Q: What surface does the nanobody cover on its target, thioredoxin from Methanocaldococcus jannaschii?

The target sequence is: MVRVMVVIRIFGTGCPKCNQTYENVKKAVEELGIDAEIVKVTDVNEIAEWVFVTPGVAFDDVIVFEGKIPSVEEIKEELKSYLEGK

The starting nanobody is: EVQLVESGGGLVQPGGSLRLSCAASGFTISINDMAWYRQAPGKGRELVAGIDSDGGTMYADSVKGRFTISRDNAKNTLYLQMNSLRPEDTAVYYCAAHVPVPGHPHWRRPYWGQGTLVTVSS

Predicted starting complex, target first:
């Protein structure tokens, strides 16, 4: 049974910016070597409960990025900070 | 503790107006993104209007020109002025805020009020 260190949600309706964000998150998780569950949230009503502007990224219940495509390095920095405080 | 309390809902005739209020406590609304959402019977919750920390606003297409979001920083209160109301505006209206996480000025947690009912009926 696999226990994840964090659930990462990516908010977007499947647009190119949202797909790029998903790829950057995958790469950041791989480079850090952490156990993460990566979830795409594409339903417009569900997205609206979390962010005003897509793409968005949340670590568990914390919104970390909104309205931008975060770089792999930005994601890694925020993941390290989040996991340190966890 | 963060709390959002909506008020001002009620029954109104088509073409009428209502002003919703959302009293916030536990955080300062002037530096946060806030929004109004609504949930109509049998539908999902949808964004109605948002206001960011710089005062920039956004509106769902269905309410543009009829609804105005605003806030009074001195009263720590968010408002939604609803004019030219239509039966399809009938819904429970929720106030929401993205409140900064202590020690992380760019991280946010979403918070919600319990809602206030607006019924538009002839």
């Amino acid at each position: 049974m696999v226990r994840v260190m964090v659930v990462i949600r990516i908010f977007g309706t499947g647009c190119p910016k949202c797909n790029q964000t998903y790829e950057n998150v995958k790469k950041a998780v791989e480079e850090l070597g952490i156990d993460a569950e990566i979830v795409k949230v594409t339903d417009v009503n569900e997205i609206a409960e979390w962010v005003f502007v897509t793409p968005g990224v949340a670590f568990d219940d914390v919104i970390v990025f909104e309205g931008k495509i975060p770089s792999v390095e930005e994601i890694k920095e925020e993941l390290k900070s989040y996991l340190e405080g966890k | 503790e963060v709390q959002l309390v909506e008020s001002g809902g009620g029954l109104v005739q088509p073409g009428g107006s209502l002003r919703l209020s959302c009293a916030a406590s536990g955080f300062t609304i002037s530096i946060n993104d806030m929004a109004w959402y609504r949930q109509a019977p049998g539908k999902g919750r949808e964004l109605v209007a948002g206001i960011d920390s710089d005062g920039g606003t956004m509106y769902a297409d269905s309410v543009k020109g009829r609804f105005t979001i605003s806030r009074d920083n001195a009263k720590n209160t968010l408002y939604l002025q609803m004019n030219s109301l239509r039966p399809e505006d009938t819904a429970v209206y929720y106030c929401a805020a993205h409140v900064p996480v202590p020690g992380h000025p760019h991280w946010r947690r979403p918070y919600w009020g319990q809602g206030t009912l607006v019924t538009v009926s002839s």

A: It covers a strand containing target V62, I63 and V64, helical stretches around E49 and E78, and the loop residues F52 and D61. Numbering runs sequentially along each chain, with no antibody scheme. Every structure here, and every verdict on whether a mutation helps, hurts or leaves binding alone, is computed rather than measured.

Q: The first trial is H98Q, in the binder's CDR3. What happens?

A: Computed binding stays about level. Glutamine, like histidine, hydrogen-bonds to the backbone of target W50 and rests against I63, so the two polar side chains appear to do the same job. The starting sequence remains the working design.

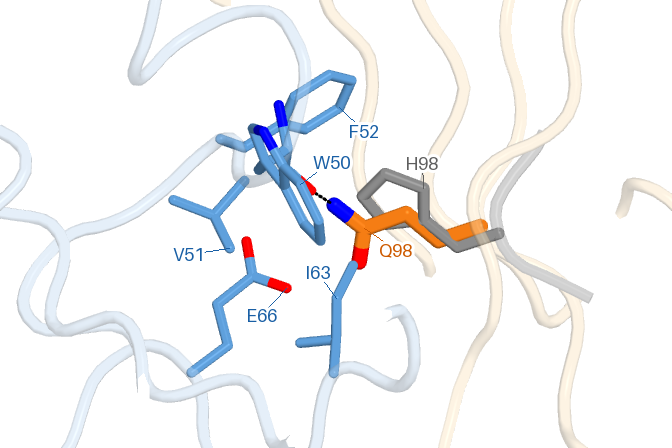
H98Q near target W50, F52 and I63, with the old side chain gray, the new one orange and target residues blue. Here and below, any dashes link polar atoms that lie close in one sampled model; the text goes by what most predictions agree on, which may be fewer bonds.

Q: What about H104F, W107R and R109K together, all in CDR3?

A: The modelled interface deteriorates, and the set is dropped. Binder R107 keeps tryptophan's packing against target V62, V64 and Y82, while forming a salt bridge with E78 and a hydrogen bond to S81. Binder K109 preserves the salt bridge to target D61, and position 104 only grazes target S81 either way. These contacts do not explain the decline.

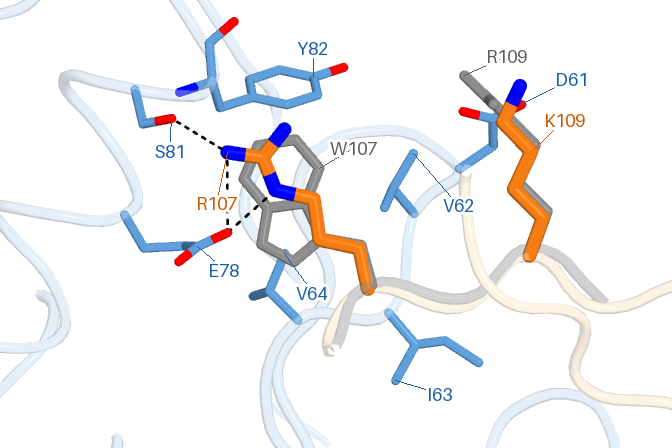
W107R and R109K beside target D61, V62, V64, E78, S81 and Y82.

Q: And D52L, in CDR2?

A: Predicted affinity is essentially unchanged. The binder's aspartate has no stable contact, whereas leucine lies against target F52, and binder P110 also meets target W50. The extra packing brings no clear benefit here, so the working design stands.

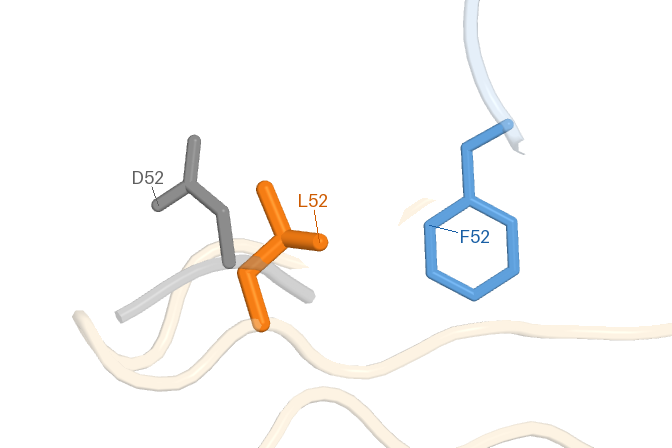
The binder's D52L beside target F52.

Q: What comes of combining H98F with W107R and R109K?

A: Computed binding goes up sharply, and this becomes the working design. Binder F98 trades a hydrogen bond for packing against target E49, W50 and F52, while still touching I63. Binder R107 and K109 again pair with target E78 and D61. Elsewhere, framework R45 gains a salt bridge to target E49, and framework L47 meets target A48. Since the same mutations at 107 and 109 fare worse alongside H104F, a phenyl ring settling among the target's aromatics is a plausible cause, though H98F is not tested alone.

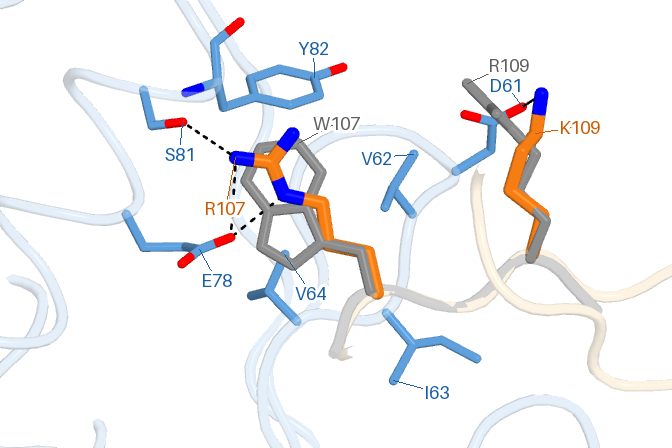
W107R and R109K with target D61 through V64, E78, S81 and Y82.

Q: How does that design respond to D52L, H104F and H106N?

A: The trio is expected to enhance affinity, and all three are carried forward. Binder L52 adds hydrophobic contact with target F52, while F104 only brushes target S81. In CDR3, N106 gives up histidine's hydrogen bond and packing with target E78 and just skims I63 and V64. No single mutation can take the credit, particularly as D52L alone is neutral in the starting design.

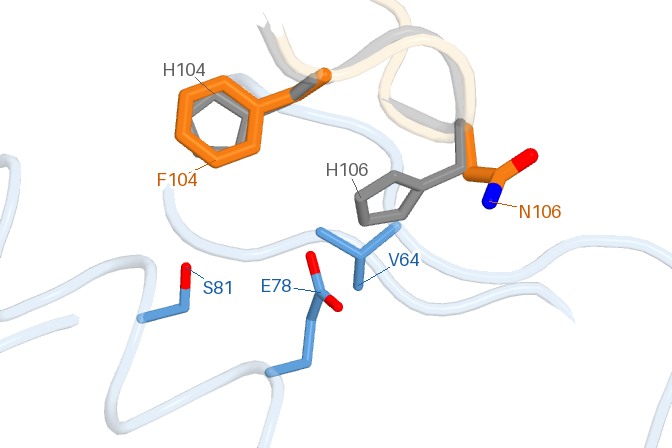
H106N and H104F near target V64, E78 and S81.

Q: What does R108Y do in CDR3?

A: It probably reduces predicted affinity, so R108 stays. Tyrosine keeps the main-chain hydrogen bond with target I63 and adds packing there. However, binder F98 loses its contact with I63, and binder L47 leaves target A48, which may outweigh the gain.

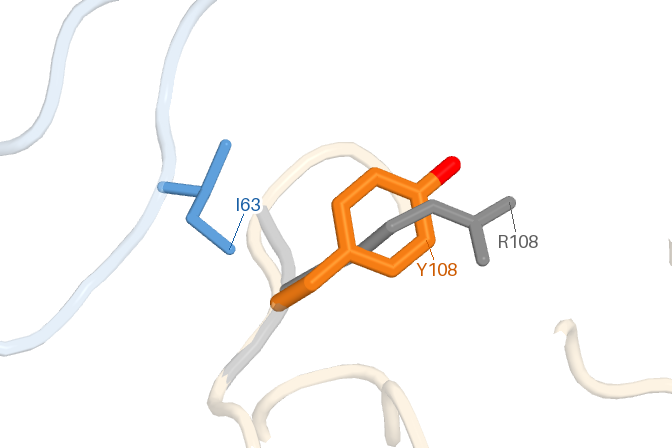
R108Y beside target I63.

Q: How does F104L fare?

A: Computed binding falls steeply, and the mutation is discarded. The variant cannot be placed reliably on the target, so there are no new contacts to compare. Binder F104 hardly reaches target S81, which leaves so large an effect unexplained.

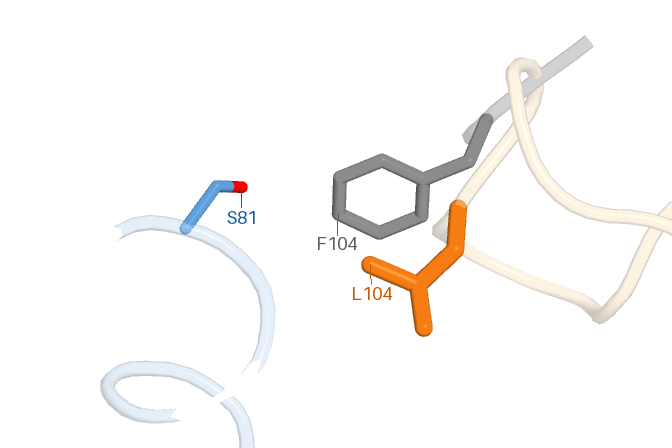
F104L with target S81.

Q: And K109H?

A: The modelled interface deteriorates badly, so lysine is retained. Histidine still touches target V62 and hydrogen-bonds to the backbone of D61, but the salt bridge to D61 is gone. So are the binder's R45 bridge to target E49 and L47 contact with target A48. A shorter, mostly uncharged side chain seems a poor partner for the aspartate.

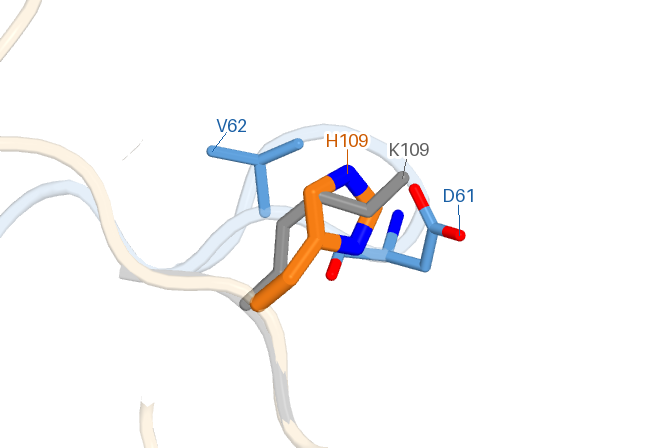
K109H next to target D61 and V62.

Q: What about the neighbouring CDR3 mutation, P110V?

A: Computed binding edges up, and V110 joins the working design. Proline rests on target W50, whereas valine only grazes E49 and I63, and binder F98 loses contact with target I63. The contacts do not account for this small gain, though removing proline's backbone constraint might let the loop settle differently.

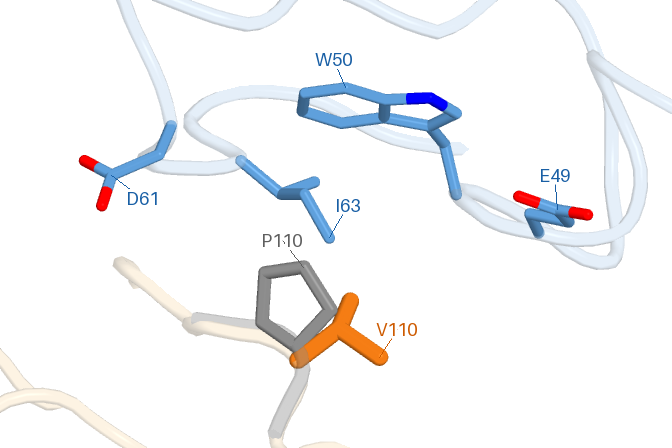
P110V among target E49, W50, D61 and I63.

Q: What follows from F104S, R107H and K109H?

A: They are expected to reduce affinity greatly, and none is kept. The nanobody shifts on the target. Binder H107 leaves the site around target E78 for E49 and W50, while binder S104 and H109 make no lasting contact. Framework Y37 also loses its hold on target A48 and E49. Removing two salt bridges at once may unmoor CDR3, although the mutations' effects cannot be separated.

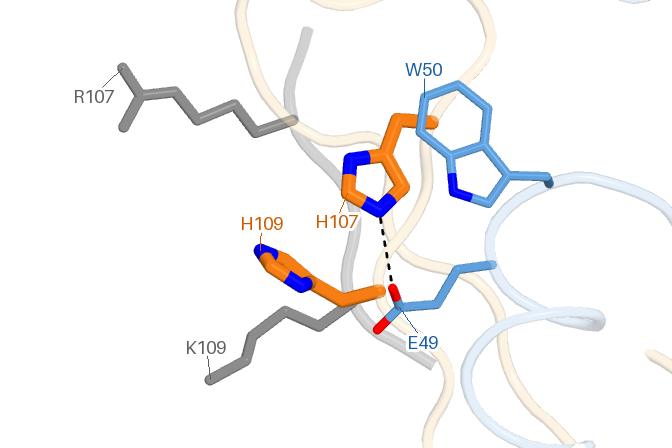
R107H and K109H with target E49 and W50, the old binder superimposed on the new pose.

Q: Suppose the trial is F98Q, N106H and R107W?

A: Computed binding goes down, leaving the working design as it is. Binder Q98 hydrogen-bonds to target E66 and the W50 backbone and touches I63, but lacks phenylalanine's packing on E49, W50 and F52. Binder W107 has a hydrogen bond to target E78 in place of the salt bridge, and position 106 stays peripheral. Target E66 also loses the salt bridge it now has with binder R108 and lies near the like-charged binder D33. Both poorer packing and poorer charge pairing could contribute.

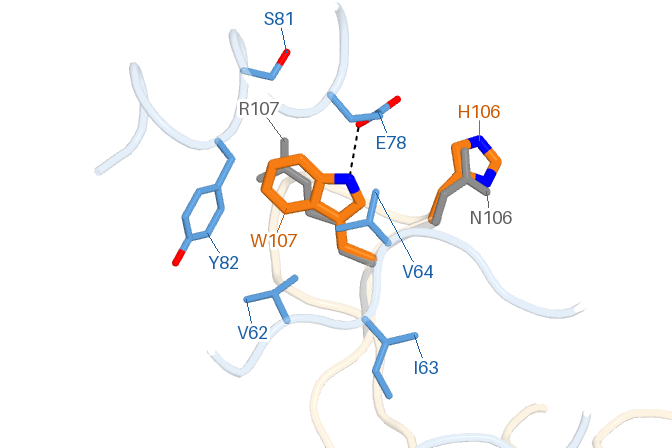
R107W and N106H near target V62, V64, E78, S81 and Y82.

Q: What happens with M58I in CDR2, plus R108T and K109S?

A: Predicted affinity drops a long way, and the set is rejected. No dependable binding arrangement emerges. In the working design, M58 lies against target F52, while R108 and K109 pair with target E66 and D61. Losing both positive charges is a likely cause, but M58I may also matter.

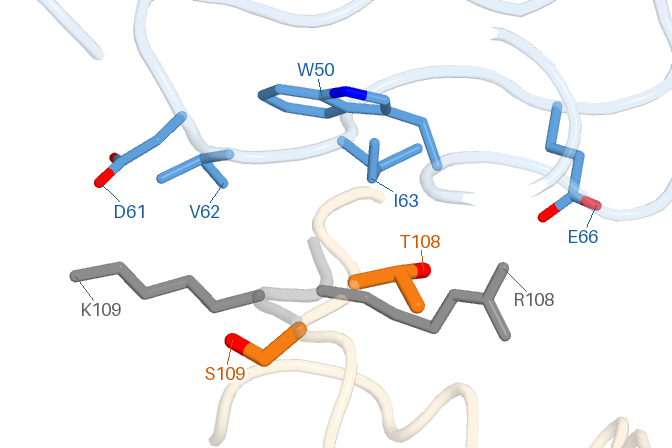
R108T and K109S with target W50, D61, V62, I63 and E66.

Q: And F104R, N106H and R107L?

A: This combination is expected to reduce affinity and is not adopted. Binder R104 gains hydrogen bonding to target S81, as does binder H106 to target E78. Leucine at 107 still packs against target V62 and V64 but loses E78, S81 and Y82, and binder R108 loses its bridge to target E66. The new hydrogen bonds apparently fail to compensate.

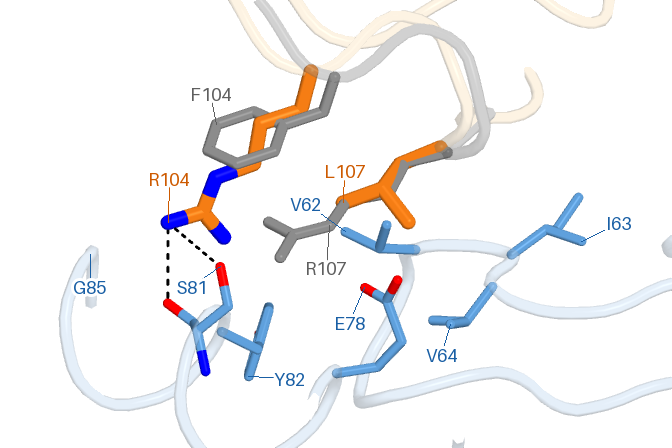
R107L and F104R near target V62, V64, E78, S81 and Y82.

Q: How do R108I, K109H and V110Y turn out?

A: The modelled interface deteriorates severely, so the working design is unchanged. The variant has no trustworthy placement on the target. It lacks the charged side chains that pair with target E66 and D61, which may explain the result, though the bulky tyrosine could contribute too.

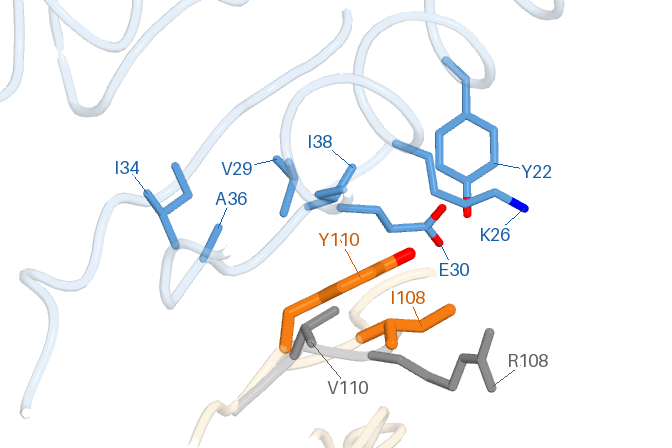
V110Y and R108I with target Y22, K26, V29 and E30, the old binder superimposed on the new pose.

Q: Which design comes out best overall?

A: The one carrying D52L, H98F, H104F, H106N, W107R, R109K and P110V. Its computed binding is far better than the starting design's, and its interface is predicted with confidence.

Its sequence is: EVQLVESGGGLVQPGGSLRLSCAASGFTISINDMAWYRQAPGKGRELVAGILSDGGTMYADSVKGRFTISRDNAKNTLYLQMNSLRPEDTAVYYCAAFVPVPGFPNRRKVYWGQGTLVTVSS

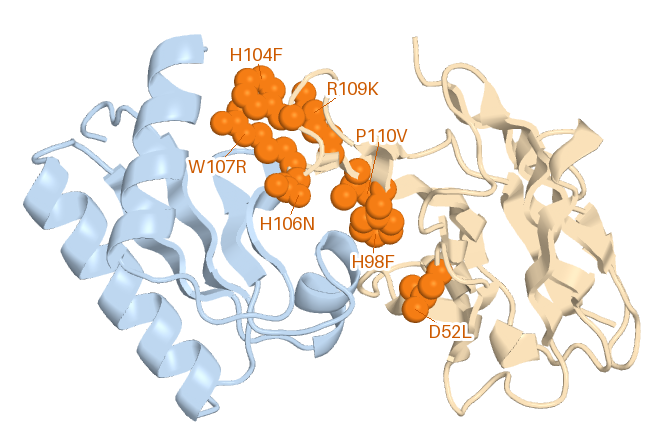
The whole final complex, with the target pale blue, the binder pale orange and side chains that differ from the start as orange spheres.

Q: So what does this target want from a binder?

A: The predictions favor hydrophobic packing around target W50 and F52, together with positive charges facing the target's acidic residues. Binder F98 supplies an aromatic ring, while binder L47, L52 and M58 gather around target F52. Framework Y37, R45 and W112 hold the helix at target E49.

In CDR3, they favor long, basic side chains: R107 for target E78, R108 for target E66 and K109 for target D61. Binder R107 also lies across target V62, V64 and Y82, and the backbone at 108 hydrogen-bonds to target I63. The case for F98 and R107 rests on combined mutations, while K109 has support from a single substitution.

They argue against removing those charges, even in exchange for new hydrogen bonds or packing, and against replacing binder F104 with leucine, although its contacts do not reveal why.